Interviewer: The target is a GlxA family transcriptional regulator with an amidase domain, from Bradyrhizobium, possibly just one domain of it: MFSPPVTGSAAQLLLSAHAAEIVVHALFGERGWIAADPATDLQWTRLQSVKQRMDADLAYPWSIDELARNAGLSRRSFNQKFRMAYGQSAIDYLRAQRLDAARAFLIHQRLSVTEAAYRVGYAHPANFATAFRRRFGHSPSHYQ

The starting nanobody is: EVQLVESGGGLVQAGGSLRLSCVASGITVRYSFLAWYRQPPGNERDWVATIFRGDLTYADSVKGRFTVSRDNAKNTLYLQMNSLEPEDTATYYCWDAPRNIWGQGTLVTVSS

Predicted complex (target, then binder):
């Protein structure tokens, strides 16, 4: 295990605080150590935590403003960092995750179309069916 | 100074496999927010996969075929690519998000 040489305790706080949402990873000099701005590391750690919270509660009505605030970022910076980190906007990511989870519910838990839609956060099963067809090429009733 | 050096690219037949390596210096792969990107000839860089503290996320186009792993003792990130298709032909890059640092890339060519 490497001890960070920069600010010492701040780097150790970053490592332990990922589990506790406290962050600074004092990054290391040029020759085998990570050198990083502690505030920058906090923002990336919080971005990942926000993504994990979305993964854990797909049905919650996430908004860009809430996601950005939880990551400690402006809306613009959050969108930029999220797209760089995960290849798409957070809202597109959430939509994809909801639809993938709904498909799994239809196949493995034998839920009705309406039940699957509500379970993943769609208020209207018709909107769910349209999005589902766009992503998978067939309606969710395919699995009924 | 942070450096990322990719290797393991080459020519492979469709259906084949390759494992790419990204050897890091100046950062610790175990704790770093890292991603794989690829740039097909004449096209923009496309995101492939991201790892941070055990959290793995993959692009739809590679899910189920590509796997990210790491060897902390060698400070190396890996991309295992299976069931390769001609569409996977690209230069593959390792990216360190906090410092916005890219490696020089390794070319993968998949022939039919």
């Amino acid at each position: 295990m490497f001890s960070p040489p920069v600010t010492g305790s701040a780097a150790q706080l970053l490592l332990s605080a990922h589990a506790a949402e406290i962050v600074v990873h004092a990054l290391f000099g040029e020759r085998g150590w990570i050198a990083a701005d502690p505030a920058t590391d906090l923002q990336w750690t919080r971005l990942q935590s926000v993504k994990q919270r979305m993964d854990a509660d797909l049905a919650y009505p996430w908004s860009i403003d809430e996601l950005a605030r939880n990551a400690g970022l402006s809306r613009r910076s959050f969108n930029q960092k999220f797209r760089m980190a995960y290849g798409q906007s957070a809202i597109d990511y959430l939509r994809a995750q909801r639809l993938d989870a709904a498909r799994a519910f239809l196949i493995h838990q034998r839920l009705s179309v309406t039940e699957a839609a509500y379970r993943v956060g769609y208020a209207h099963p018709a909107n769910f069916a349209t999005a589902f067809r766009r992503r998978f090429g067939h309606s969710p009733s395919h699995y009924q | 100074e942070v450096q990322l050096v990719e290797s393991g690219g080459g020519l492979v037949q469709a259906g084949g496999s390759l494992r790419l390596s990204c050897v890091a210096s100046g950062i610790t792969v175990r704790y770093s927010f890292l991603a794989w990107y690829r740039q097909p000839p004449g096209n923009e860089r496309d995101w492939v996969a991201t790892i941070f503290r055990g959290d793995l996320t993959y692009a739809d186009s590679v899910k189920g075929r590509f796997t990210v792993s790491r060897d902390n003792a060698k400070n190396t990130l890996y991309l295992q690519m299976n069931s390769l298709e001609p569409e996977d032909t690209a230069t593959y890059y390792c990216w360190d998000a906090p410092r916005n640092i890219w490696g020089q890339g390794t070319l993968v060519t998949v022939s039919s």

How does it sit?

Designer: All structures and binding effects here are computed, not measured. Numbering runs sequentially along each chain. The binder's Phe33, Trp95, Ala97 and Pro98 gather around target Trp44, while its Tyr37, Trp47 and Thr50 hydrogen-bond to the backbone of target Met84 and Ala85. CDR2 reaches target His18, Gln48 and Lys51, and framework Asp60 pairs with target Arg135.

Interviewer: The first step mutates binder Phe52 to Tyr in CDR2, against target Thr45 and Gln48. What happens?

Designer: Predicted affinity holds level, so Phe stays. Tyr keeps the packing and hydrogen-bonds to target Thr45, perhaps only replacing a bond to water.

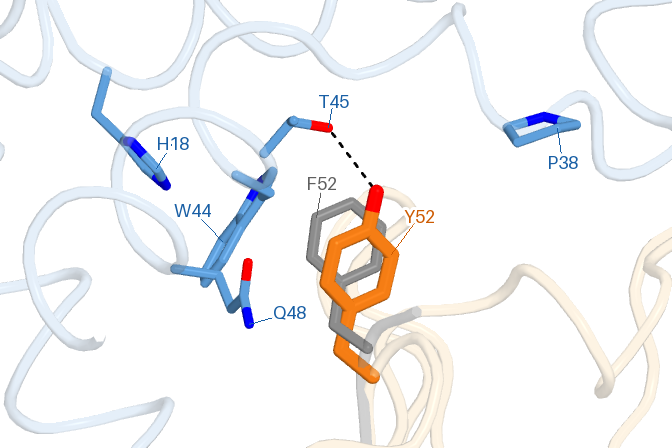
Phe52 to Tyr near target Thr45 and Gln48, with the old side chain gray, the new orange and target residues blue. Throughout, dashed lines are the polar contacts of just the one model drawn; the description keeps to bonds found in a majority of the models.

Interviewer: What about binder Thr57 to Asn with Pro98 to Arg? Thr57 touches target Lys51 and Tyr86; Pro98 rests on target Trp44.

Designer: Predicted affinity increases, and this becomes the running best. In a shifted pose, Asn57 still bonds to target Lys51 and meets Tyr86, while Arg98 forms a salt bridge with target Asp41. That charge pairing plausibly helps, but neither mutation is tested alone.

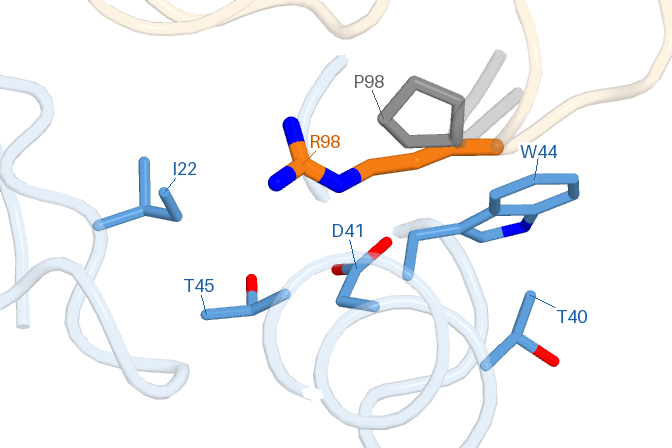
Pro98 to Arg near target Asp41 and Trp44.

Interviewer: And binder Phe52 to Leu, where the ring now lies against target Gln48?

Designer: It comes out far behind in the prediction. Leu still meets target Gln48, adding a backbone hydrogen bond, but the pose moves and binder Trp47 loses its packing on target Ala85. Since Tyr is tolerated, a flat ring probably matters here.

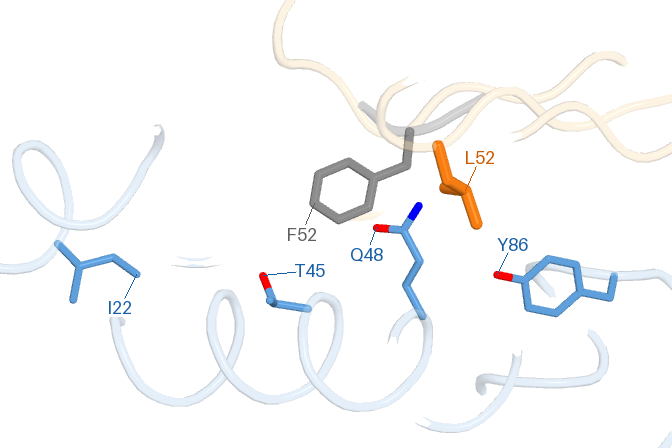
Phe52 to Leu near target Gln48.

Interviewer: Next are binder Phe33 to Val, against target Trp44 and Ala85, and Arg98 to Val, at the bridge to target Asp41.

Designer: Predicted affinity decreases sharply. Both valines touch target Trp44, but the bridge is gone, and despite some new contacts, the shifted binder loses its Tyr37 and Trp47 bonds to the target backbone. Either mutation could be responsible.

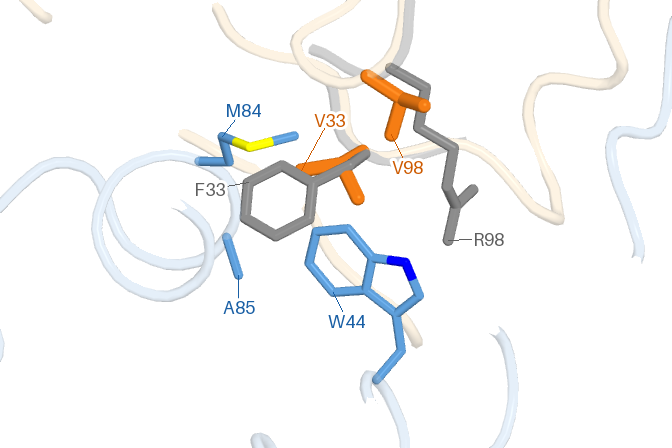
Arg98 to Val and Phe33 to Val near target Trp44, Met84 and Ala85, with the old binder overlaid on the new pose.

Interviewer: How about binder Asn57 to Asp, beside target Lys51 and Tyr86?

Designer: This falls far behind in the prediction, with no reliable pose. A nearby lysine makes an acid look attractive, but a charge may be costly to shield from water against the target's tyrosine.

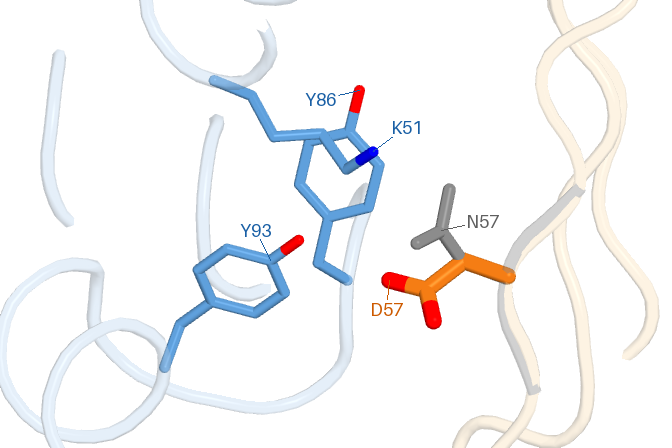
Asn57 to Asp near target Lys51 and Tyr86, overlaid on the earlier pose.

Interviewer: Binder Arg99, in CDR3, only grazes target residues 32 to 36. What of Arg99 to Leu?

Designer: The prediction hardly moves, and Arg stays. Leu settles against target Ala36, apparently too peripheral a contact to matter.

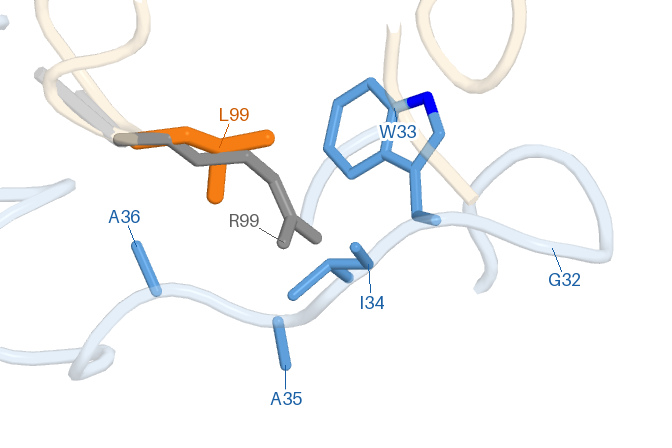
Arg99 to Leu beside target Gly32 through Ala36.

Interviewer: Take binder Thr50 to Phe with Phe52 to Thr. They contact the target's Ala85 backbone and Gln48, respectively.

Designer: Predicted affinity decreases greatly, and no dependable pose emerges. Phe50 cannot make threonine's hydrogen bond and may crowd the site, while position 52 loses its ring. Their shares can't be separated.

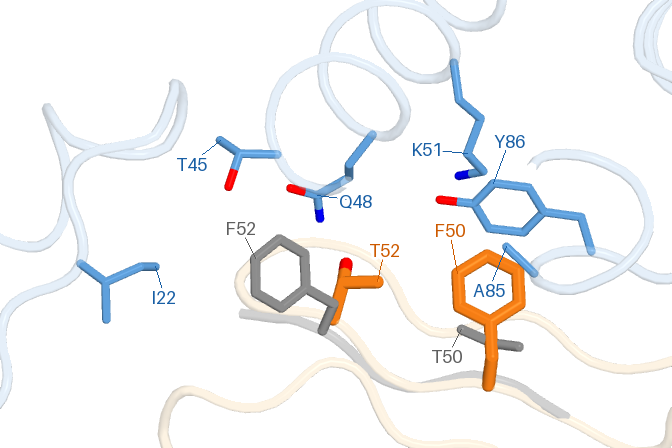
Thr50 to Phe and Phe52 to Thr near target Gln48 and Ala85, overlaid on the earlier pose.

Interviewer: Now binder Ile27 to Leu, with no lasting contact, and Trp95 to Ile, against target Trp44 and Met84.

Designer: The pair comes out well behind in the prediction. Leu27 stays clear, while Ile95 keeps only target Met84, and the pose shifts. Losing the broad ring against target Trp44 is the likelier cause, though it isn't isolated.

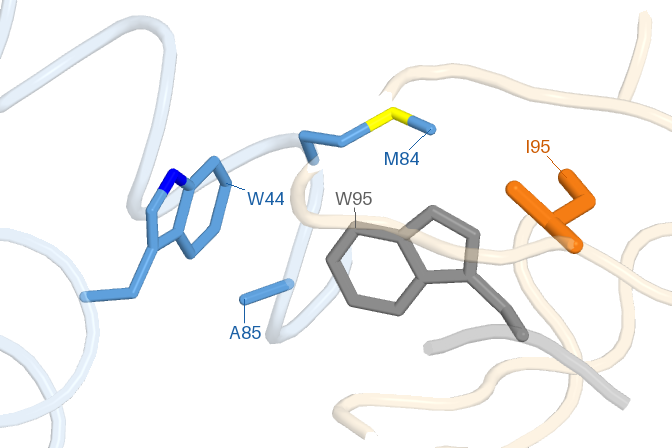
Trp95 to Ile near target Trp44 and Met84.

Interviewer: And binder Thr50 to Ala with Asn100 to Tyr? Thr50 bonds to the target's Ala85 backbone; Asn100 skims target Met84.

Designer: Predicted affinity decreases. The binder shifts and Tyr100 leans on target Met84, but Ala50 has no hydroxyl for the backbone bond. That loss may outweigh the added packing.

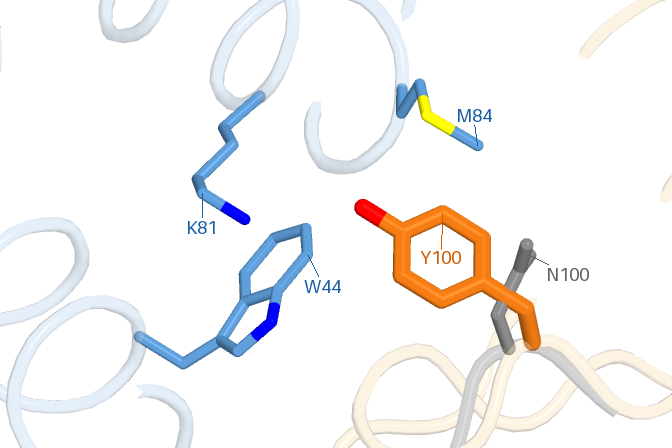
Asn100 to Tyr near target Met84.

Interviewer: What about binder Gly26 to Ala, in CDR1, just brushing target Trp33?

Designer: It draws level in the prediction and isn't kept. The pose adjusts and Ala rests on target Trp33, evidently adding little.

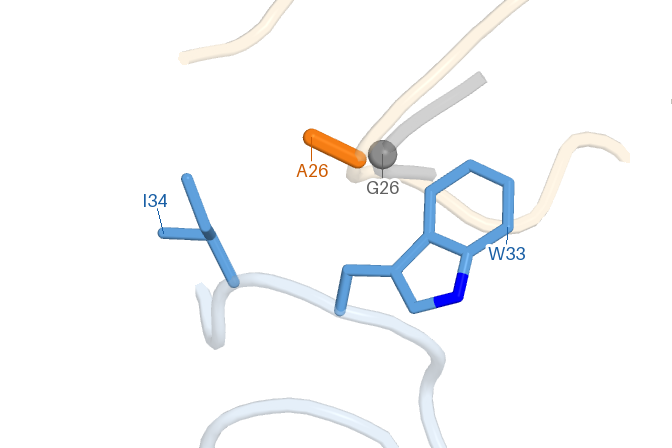
Gly26 to Ala near target Trp33 and Ile34.

Interviewer: Then binder Ile27 to Arg, without a stable contact, and Arg99 to Ser, at the fringe of target residues 32 to 36?

Designer: Predicted affinity is essentially unchanged, so neither is kept. The pose shifts, and neither new residue holds a contact, suggesting these side chains contribute little.

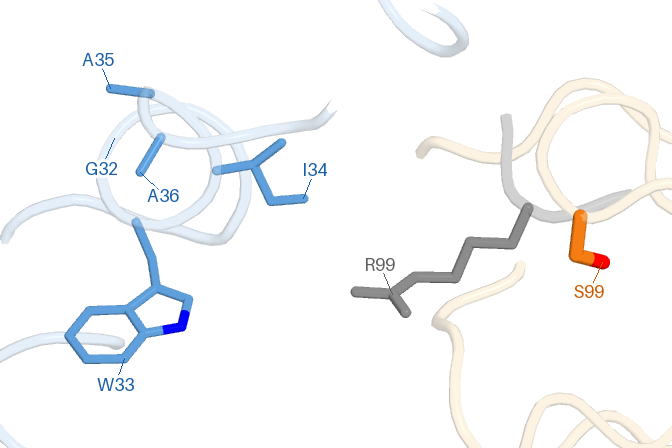
Arg99 to Ser beside target Gly32 through Ala36.

Interviewer: Binder Tyr31 lies against target His25. How does Tyr31 to Phe fare?

Designer: The prediction is about the same, and Tyr remains. Phe touches target His25 and also Glu21, so the hydroxyl seems dispensable.

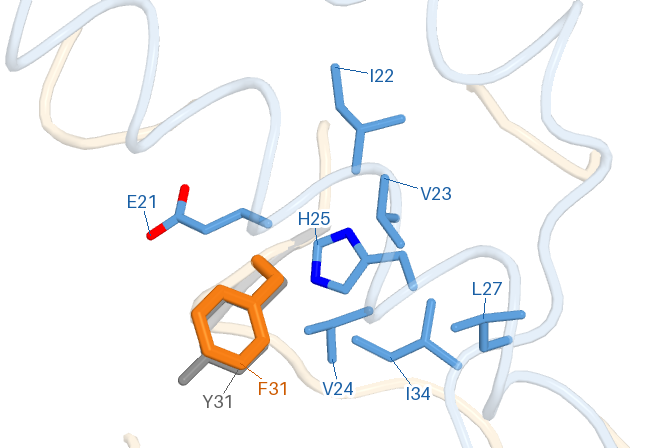
Tyr31 to Phe near target Glu21 and His25.

Interviewer: Consider binder Asp55 to Tyr with Arg99 to Lys. Asp55 bridges to target Lys51; Arg99 has only glancing contacts.

Designer: That comes out behind in the prediction. In an altered pose, Tyr55 meets target Gln48 and bonds to Gln52, while Lys99 grazes target Ala35. As position 99 tolerates other mutations, the lost salt bridge is the main suspect.

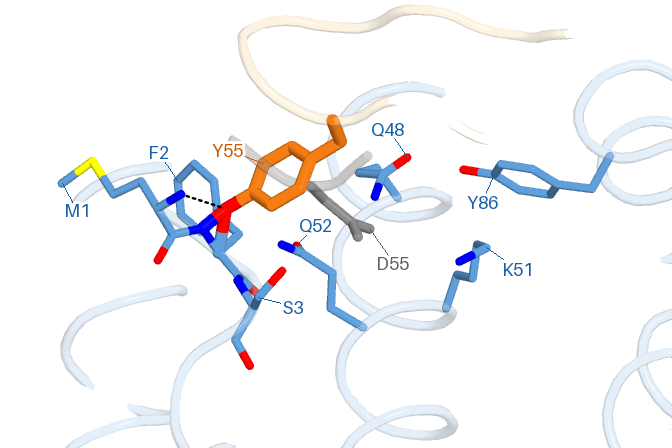
Asp55 to Tyr near target Gln48, Lys51 and Gln52.

Interviewer: And binder Arg30 to His, with no persistent contact, plus Asp55 to Asn, at that same bridge?

Designer: Predicted affinity decreases. His30 stays clear, the pose moves, and Asn55 merely brushes target Gln48 and Gln52. Asn has Asp's shape without its charge, so the bridge may matter, though His30 could contribute.

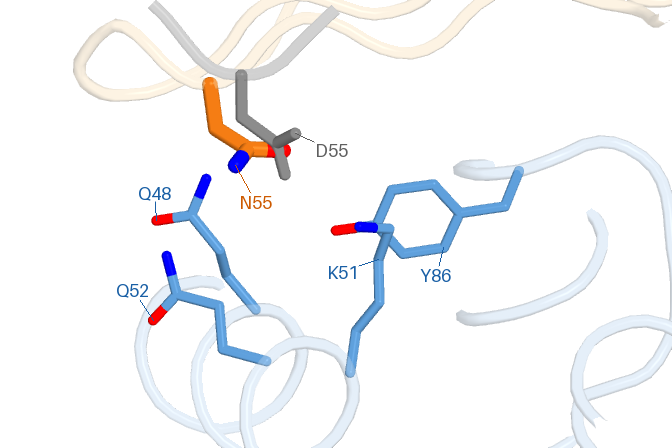
Asp55 to Asn near target Gln48, Lys51 and Gln52.

Interviewer: Binder Gly54, in CDR2, has no regular target contact. What does Gly54 to Asp do?

Designer: It comes out ahead in the prediction and becomes the running best. Asp54 holds no contact either, but neighboring binder Asp55 gains a hydrogen bond to target Gln48. The mutation may settle the loop; direct contacts don't explain it.

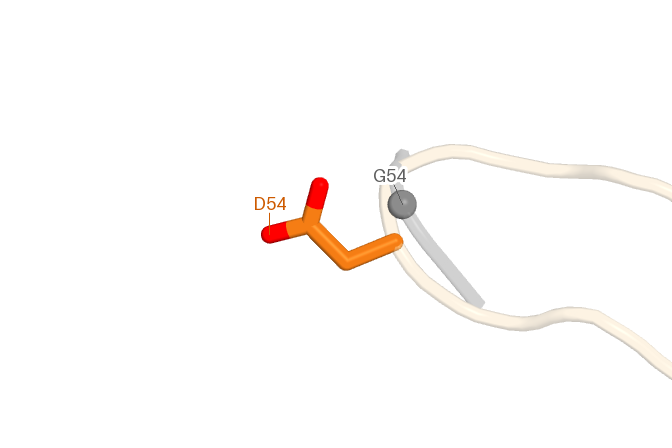
Gly54 to Asp, with no target residue close enough to draw.

Interviewer: What about binder Asp55 to Glu? It now engages target Gln48 and Lys51, near the target's own Asp55.

Designer: Predicted affinity decreases. Glu keeps those contacts, still near the like charge, and adds a bond to target Gln52. The contacts don't explain the decline, but charge alone seems insufficient, and the shorter acid may fit better.

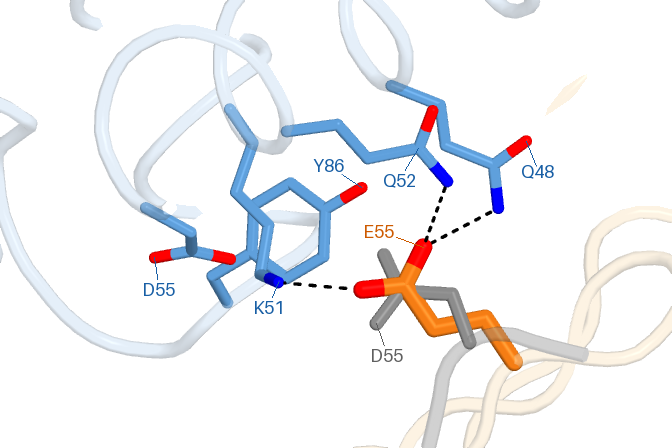
Binder Asp55 to Glu near target Gln48, Lys51, Gln52 and Asp55.

Interviewer: And binder Ile27 to Tyr, which now just reaches target Glu30?

Designer: It falls behind in the prediction. Tyr also only grazes target Glu30, and binder Phe33 gains contact with target Tyr86. Nothing in the contacts accounts for the loss.

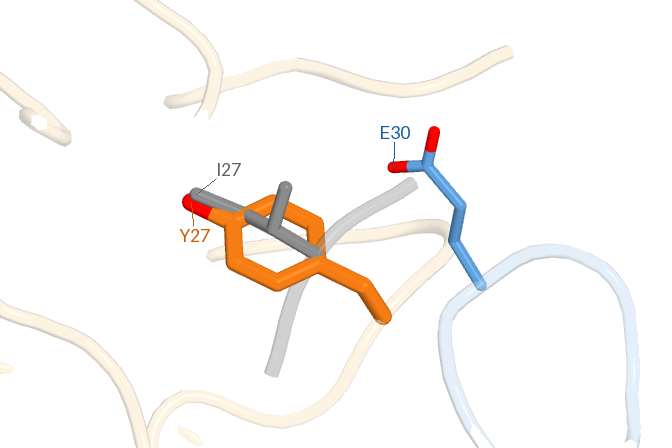
Ile27 to Tyr near target Glu30.

Interviewer: Which design is best overall?

Designer: The one carrying Gly54 to Asp, Thr57 to Asn and Pro98 to Arg. It comes out far ahead of the start in the prediction, with a confidently modelled interface: EVQLVESGGGLVQAGGSLRLSCVASGITVRYSFLAWYRQPPGNERDWVATIFRDDLNYADSVKGRFTVSRDNAKNTLYLQMNSLEPEDTATYYCWDARRNIWGQGTLVTVSS

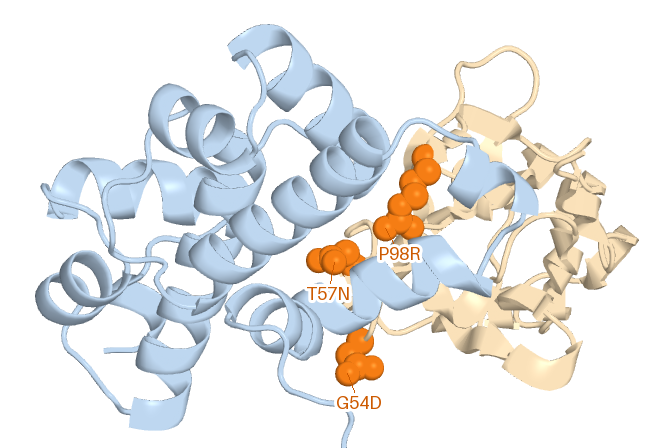
The final complex, with the target pale blue, the binder pale orange and the mutated side chains as orange spheres.

Interviewer: So what does this target want from a binder?

Designer: The predictions favor aromatic binder residues at 33 and 95 around target Trp44, and at 52 against target Gln48. They favor keeping binder Tyr37, Trp47 and Thr50 bonded to the backbone of target Met84 and Ala85. In CDR2, they favor Asp at 54, Asp at 55 facing target Lys51, and neutral, polar Asn at 57. Binder Arg98 appears to suit the target's Asp41 and, in the final model, Thr45. The evidence for 33, 50, 95, 98 and Asn57 comes from paired mutations, so it is less certain.

The predictions argue against shrinking those rings, replacing binder Asp55 even with Glu, or placing Asp at 57 or Tyr at 27. Extra packing at binder positions 26, 31 and 99 brings no predicted gain.